Student: What surface does this nanobody cover?

Tutor: A largely helical face of an IST1-like protein from rosids. All structures and binding changes here are computed, not measured in a laboratory.

Student: The target is: MGKKLDYLLGRSFKISKLKTLVNLAISRLAVLKNQRQVRCSHARTDVIQLLNLGHQEPALLRVEYVIKEQNMLDVFLMIEAYCHLLIERITLFQNKECPDELKEAVSSLIFATSRCGGFPELQQIREMFVSRFGKEFAARAAELQNNCGVNLKARI

The starting nanobody is: QVQLQESGGGLVQAGDSLRLSCTTSGSLIIILVMGWFRQAPGEEREFGASISFNGITNYADSVKGRFTISRDNAKNTVYLQMNSLKAEDTAVYYCAARRPSFFRRLEAFDYWGQGTQVTVSS

Co-folded model of the target and the binder:
């Protein structure tokens, strides 16, 4: 009951809570990156071993896994970069509207939740942004990121 | 739009050191990777070095151990420290930047500077 009143009056969004969550997300990213780096290192070793044994088709399948793990490490790098930008510009969230300067970061972090499992801090950050900026903003953010992929394909 | 401005090129003697700088301009644009490429007359542009937002570096074998890339995120600037320069290092050096992408084109660079000449005389 008090929670819904605070939401209607815009008092549910706390910059200090966001800052705490973003810092926790940066700490989580260190763990997630290490786990993926270890997986990636083992998979590269497997590829070399399979090639040395002449097992070319299994090696190619294992290369696909290596590429998948590398792509995920790059996603984590992007999330980390956006988290640092949010910390640097955190006071811009004093305004009710999403700051123009941070729209890319906010939209990208919302979209990134669809690509990352096991990242509760990112989910909580997404929930804060949805609560603050509305479901329509969040849906558009996810949709625009998908459409950027179509545009990037055309640029190749 | 992101603009890249190189500086610090010039004429030096073999064995000398030179430090290149590349500054990005643009409102709150996240740059995931910054890199340096070089192109000698009549040759293809070649990779020299790169640095990610979080400081992970990569070097071409031809410059490893002599060149050091570093980044100052507060100034939106990347540096290339070039030590023990050789005549073979003579080239136009280009700064490049890669923006975030959720798609699999990890080595593409989206933005390029105009280049700065480095000439190493014997």
């Amino acid at each position: 009951m008090g929670k819904k009143l605070d939401y209607l009056l815009g008092r549910s969004f706390k910059i200090s809570k966001l800052k705490t969550l973003v810092n926790l997300a940066i700490s989580r990213l260190a763990v997630l990156k290490n786990q993926r780096q270890v997986r990636c290192s083992h998979a590269r070793t497997d590829v070399i071993q399979l090639l040395n044994l002449g097992h070319q088709e299994p090696a190619l399948l294992r290369v696909e896994y290596v590429i998948k793990e590398q792509n995920m490490l790059d996603v984590f790098l992007m999330i980390e970069a956006y988290c640092h930008l949010l910390i640097e510009r955190i006071t811009l969230f004093q305004n009710k509207e999403c700051p123009d300067e941070l729209k890319e970061a906010v939209s990208s972090l919302i979209f990134a939740t669809s690509r990352c499992g096991g990242f509760p801090e990112l989910q909580q950050i997404r929930e804060m942004f949805v609560s603050r900026f509305g479901k329509e903003f969040a849906a558009r953010a996810a949709e625009l990121q998908n459409n950027c992929g179509v545009n990037l394909k055309a640029r190749i | 739009q992101v603009q890249l401005q190189e500086s610090g090129g010039g004429l030096v003697q073999a064995g000398d050191s030179l430090r290149l700088s590349c500054t990005t301009s643009g409102s709150l644009i996240i740059i995931l990777v910054m890199g340096w490429f070089r192109q000698a007359p009549g040759e293809e542009r070649e990779f020299g070095a790169s640095i990610s937002f979080n400081g992970i570096t990569n070097y071409a074998d031809s410059v490893k151990g002599r060149f050091t890339i570093s980044r100052d995120n507060a100034k939106n600037t990347v540096y290339l420290q070039m030590n023990s320069l050789k005549a073979e290092d003579t080239a136009v050096y280009y700064c490049a930047a890669r923006r975030p992408s959720f798609f699999r084109r990890l080595e593409a660079f989206d933005y390029w500077g105009q280049g700065t000449q480095v000439t190493v005389s014997s």

Numbering runs sequentially along each chain, and edits always name binder residues. In CDR1, L28 rests against target R89 and E101. Would L28->S make a stronger or weaker binder?

Tutor: Weaker, by prediction, with no reliable pose. Serine is probably too small to replace leucine's packing. The start remains our reference, the best design so far.

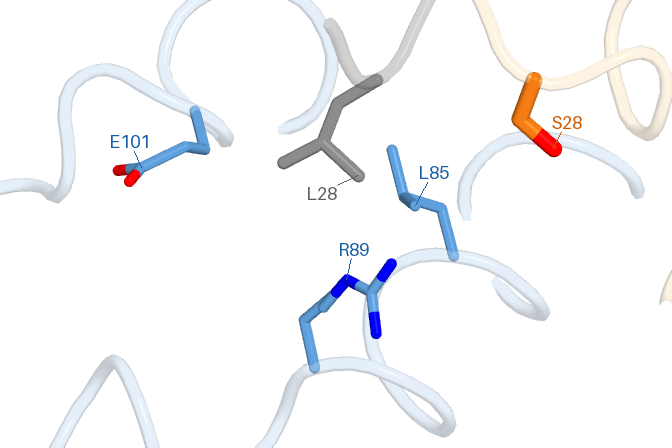
L28->S is overlaid on the reference pose, old side chain gray and new orange, with target L85, R89 and E101 blue. The close-ups each come from a single predicted structure, whose polar contacts are dashed; only those that persist from model to model count as bonds in the text.

Student: Do L32->R, S52->P, R104->S and R105->V gain affinity? L32 touches target L77 and M78, while R104 grazes I67 and N71.

Tutor: No, predicted affinity falls, and placement is uncertain. Arginine may suit that hydrophobic patch poorly, though any of these edits could contribute.

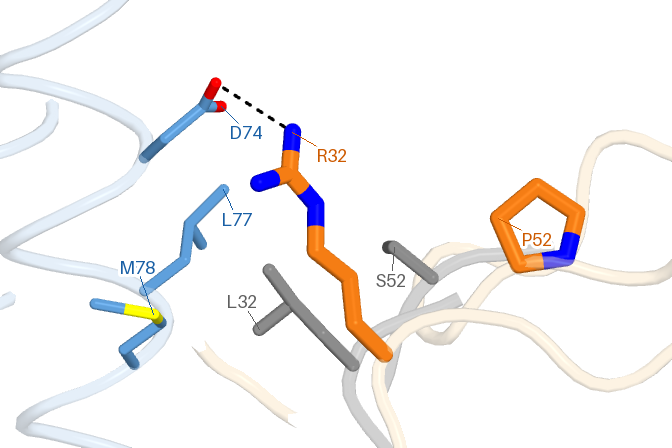
L32->R and S52->P appear with target D74, L77 and M78.

Student: In CDR3, F102 nestles among target V75, M78, S108, F111 and A112. Should I order L28->Y, S52->K, F102->D and R104->E together?

Tutor: No, modelled binding drops, without a dependable pose. Putting aspartate into that mostly nonpolar site is one plausible cause.

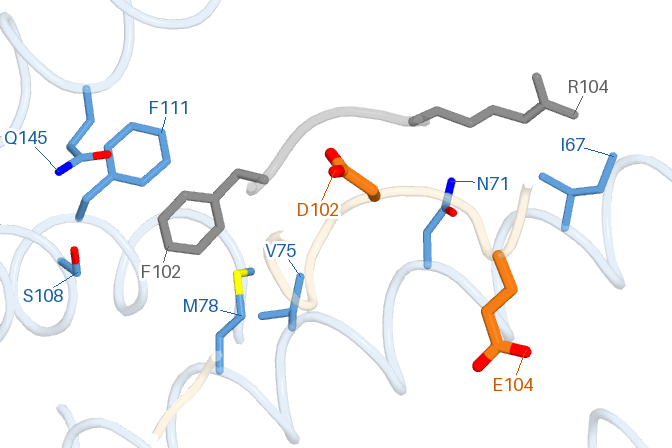
F102->D and R104->E are overlaid on the reference pose near target N71, V75, M78 and F111.

Student: A108 has no stable target contact. Is A108->S better, worse or the same?

Tutor: Better in the prediction, so it becomes the reference. The serine makes no stable contact either, but binder N54 gains a hydrogen bond to target E80. Any effect seems indirect.

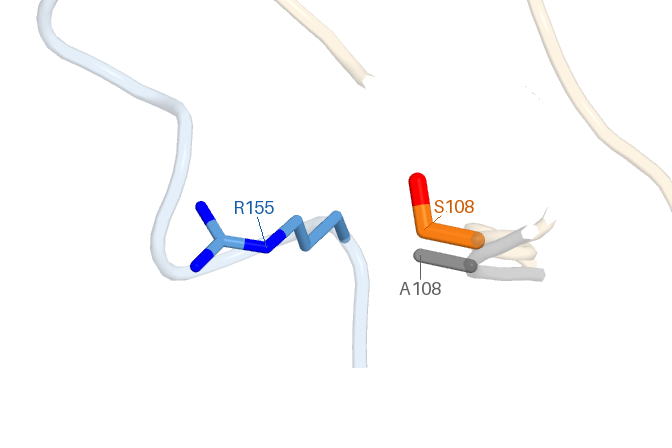
A108->S appears with target R155.

Student: Would I30->R, F53->W, N54->H and S108->V strengthen or weaken that reference? I30 touches target Y82 and L85, and F53 lies against L77, E80, A81 and H84.

Tutor: They greatly weaken predicted binding and leave the pose unresolved. Added charge and bulk may disrupt packing, and the E80 bond may be lost.

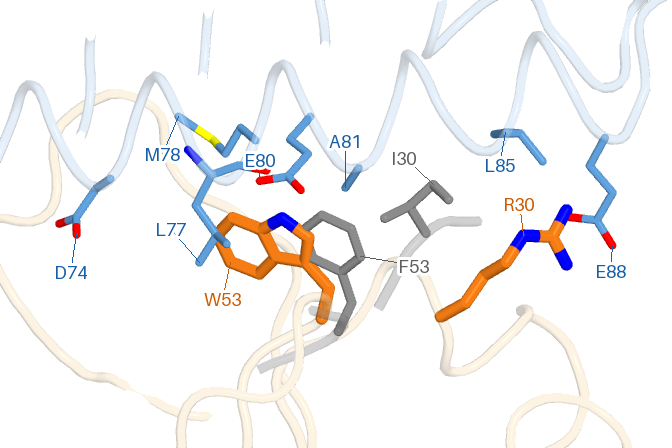
F53->W and I30->R are overlaid on the reference pose near target L77, E80, A81 and L85.

Student: Do L32->F, N54->S, S101->A and F102->Y improve affinity? S101 only brushes target M78, which L32 and F102 both press against.

Tutor: No, computed affinity falls sharply, with no trustworthy pose. Larger side chains at 32 and 102 might crowd that area.

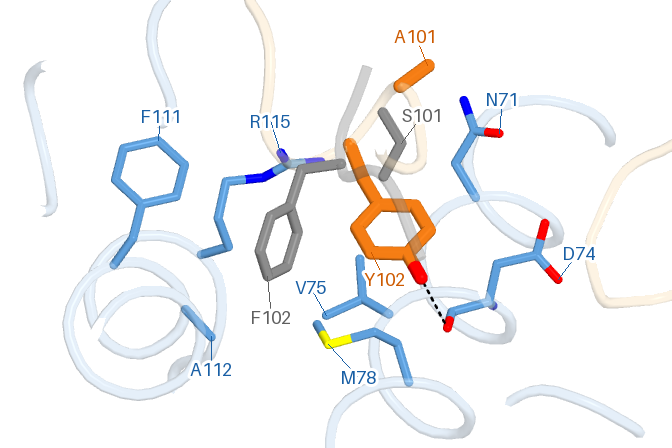
F102->Y and S101->A appear with target V75, M78, F111 and A112.

Student: Is a variant with N54->M, F103->Y, R104->Y and L106->E worth ordering? F103 meets target F111, Q145 and N146, and L106 meets D74.

Tutor: No, expected binding is far worse, and the pose is unclear. Glutamate could repel target D74, and methionine cannot reproduce asparagine's hydrogen bond.

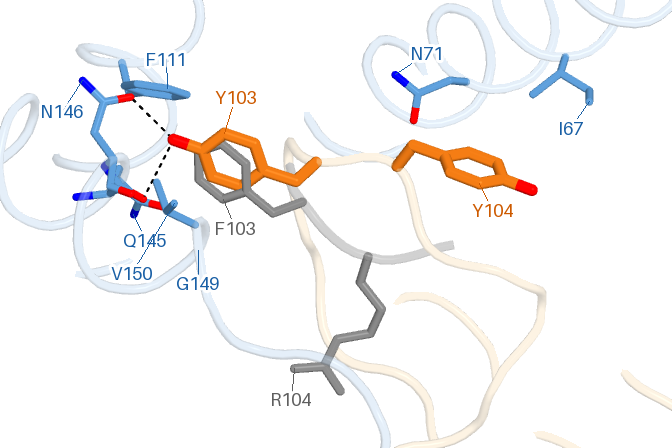
F103->Y and R104->Y appear with target N71, F111, Q145 and N146.

Student: R105 makes no lasting contact. How does R105->F compare with the reference?

Tutor: It is predicted to be worse. With no reliable pose, contacts don't explain why.

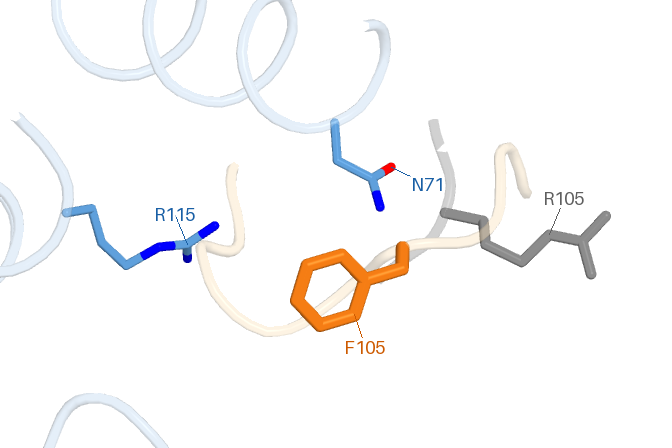
R105->F appears with target N71 and R115.

Student: N54->G, F103->S and L106->A shrink side chains touching target E80, F111 and D74, respectively. Stronger or weaker?

Tutor: Much weaker, as modelled, with no settled placement. Removing several contacts at once probably costs too much.

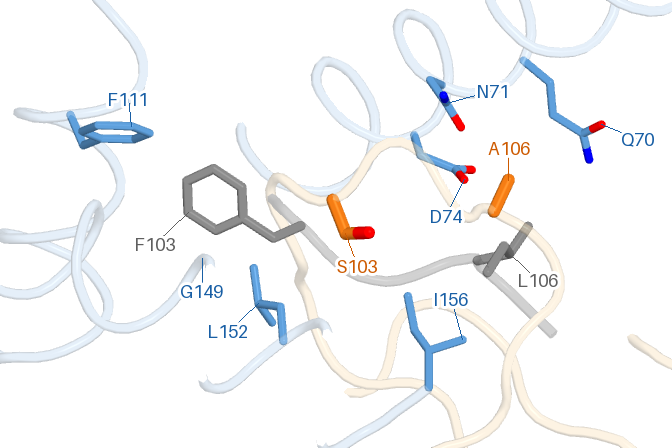
F103->S and L106->A appear with target Q70, D74 and F111.

Student: Do L28->S, I30->V and F103->R raise affinity? The old residues' target partners include R89, Y82 and F111, respectively.

Tutor: No, predicted affinity drops steeply, and the pose is uncertain. L28->S is unfavorable alone in the starting design, so it may contribute.

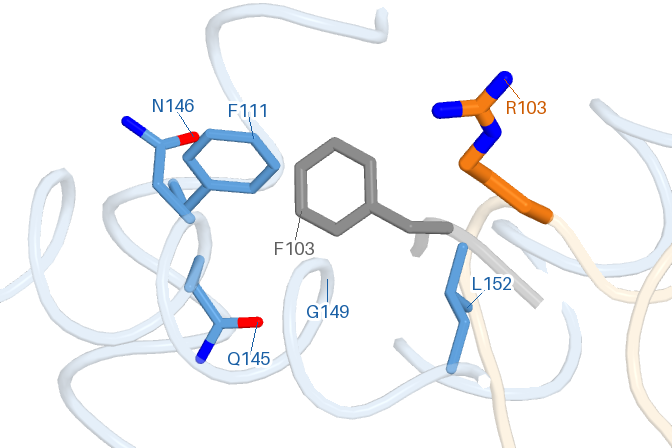
F103->R is overlaid on the reference pose near target F111, Q145 and N146.

Student: Would you order I30->V, V33->Y, R105->F and F109->Y? Of these, only I30 steadily touches the target, at Y82 and L85.

Tutor: Yes, modelled binding improves, making this the reference. V30 retains target Y82, while Y33 hydrogen-bonds to D74 and lies against L77. Binder F105 and Y109 make no steady contact, and S52 loses its packing against target L77. Y33's ring and hydroxyl plausibly help, but no variant isolates them.

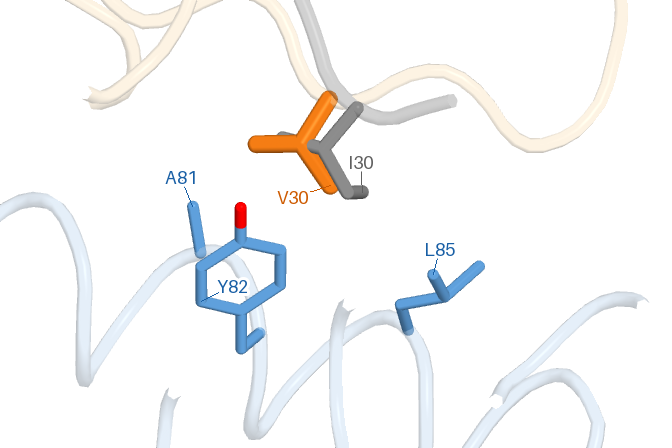
I30->V appears with target A81, Y82 and L85.

Student: Are I56->S, R98->K, F103->R and R104->G better, worse or the same? R98 forms a salt bridge with target D74, F103 contacts F111 and Q145, and I56 and R104 skim Q37 and A154.

Tutor: Better, by prediction, and all carry forward. G104 grazes target N71, while the other edited residues lose their contacts, and F53 leaves target L77. However, binder F105 now meets target Q70 and makes a backbone hydrogen bond to N71. Glycine's flexibility may let the loop settle differently.

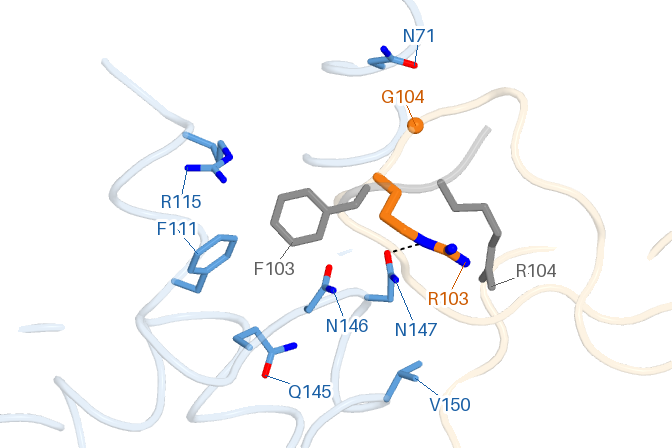
F103->R and R104->G appear with target N71, F111 and Q145.

Student: Would I29->V, N54->D and E107->S bind more strongly or weakly? Only N54 has steady target partners, L77 and E80.

Tutor: More strongly in the prediction, so this becomes the reference. D54 keeps target L77 and forms a salt bridge with K33, perhaps outweighing repulsion from nearby E80. Binder F105 adds a backbone hydrogen bond to target D74, while L28 loses E101. The edits' separate shares are unknown.

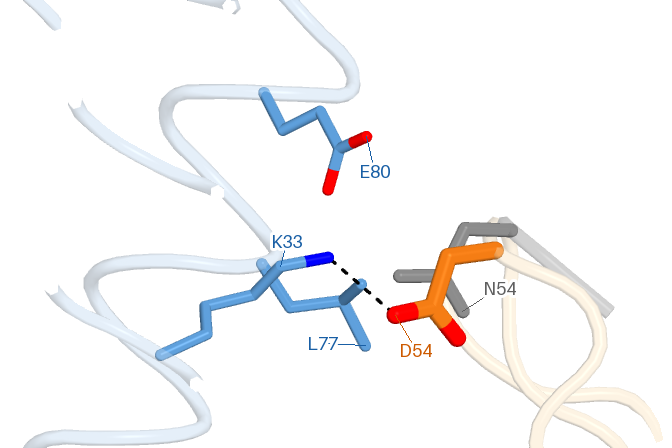
N54->D appears with target K33, L77 and E80.

Student: Do L28->D, V30->P, R99->K and F105->S gain affinity? L28 now only brushes target R89, V30 touches Y82 and L85, R99 pairs with E104, and F105 covers I67 and Q70.

Tutor: No, computed affinity falls greatly. The pose shifts, K99 and S105 lose steady contact, and P30 keeps only target L85. Losing both the salt bridge and aromatic packing probably matters.

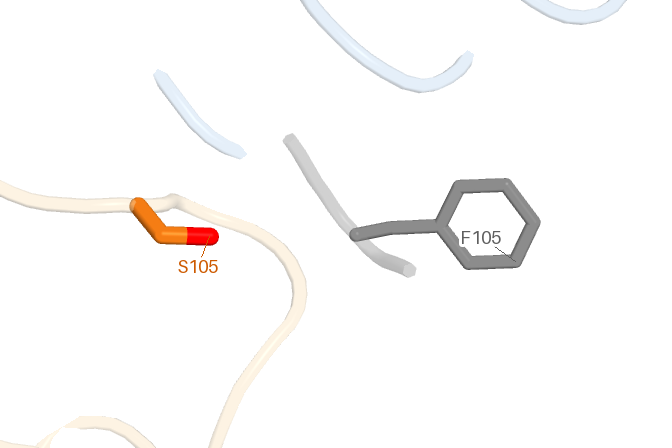
F105->S is shown with the reference binder overlaid on the variant's pose.

Student: What about ordering S52->I, R99->L and P100->T? S52 skims target L77, R99 pairs with E104, and P100 sits against M78 and Y82.

Tutor: Predicted binding is far worse. In a shifted pose, I52 meets target L77, and T100 touches M78, A81 and Y82, with a backbone hydrogen bond to Y82. But L99 merely grazes target M78. The new contacts may not repay the lost salt bridge and proline rigidity.

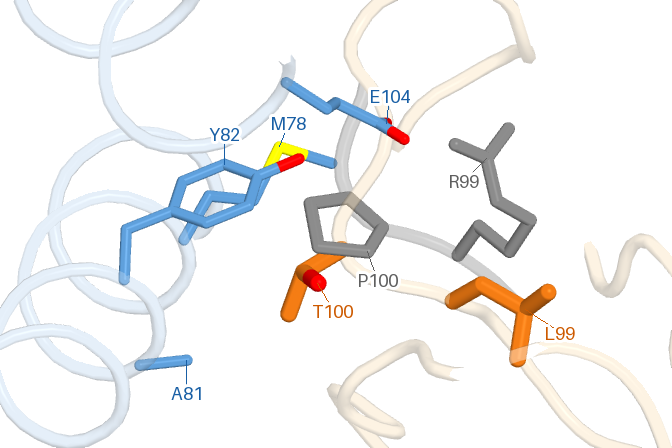
P100->T and R99->L appear with target M78, A81, Y82 and E104.

Student: Which design is best overall?

Tutor: The reference that adds I29->V, N54->D and E107->S. It is predicted to bind far better than the start, with a confidently modelled interface: QVQLQESGGGLVQAGDSLRLSCTTSGSLVVILYMGWFRQAPGEEREFGASISFDGSTNYADSVKGRFTISRDNAKNTVYLQMNSLKAEDTAVYYCAAKRPSFRGFLSSYDYWGQGTQVTVSS

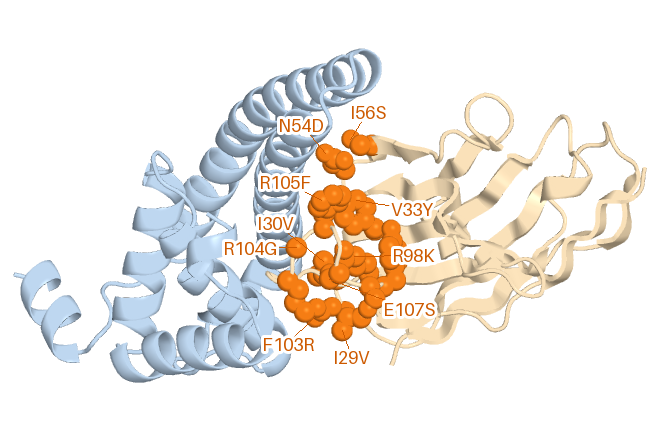
The final complex shows the target pale blue and the binder pale orange, with side chains changed from the start as orange spheres.

Student: So what does this target want?

Tutor: The predictions favor hydrophobic packing: binder F102 among target V75, M78 and F111, P100 against M78 and Y82, V30 against Y82 and L85, L32 against L77, and F53 against A81 and H84. They also favor complementary charges, with binder R99 facing target E104 and D54 facing K33. Binder Y33 offers both a ring and a hydrogen bond to target D74, while F105 covers target I67 and Q70, apparently only when its loop allows.

They argue against charge at binder positions 30, 32 and 102 and against replacing R99, although that evidence comes from combined edits. Serine at 28 is unfavorable in both variants that carry it. Avoid judging an edit apart from its neighbors: R105->F and F103->R each appear in both predicted losses and predicted gains.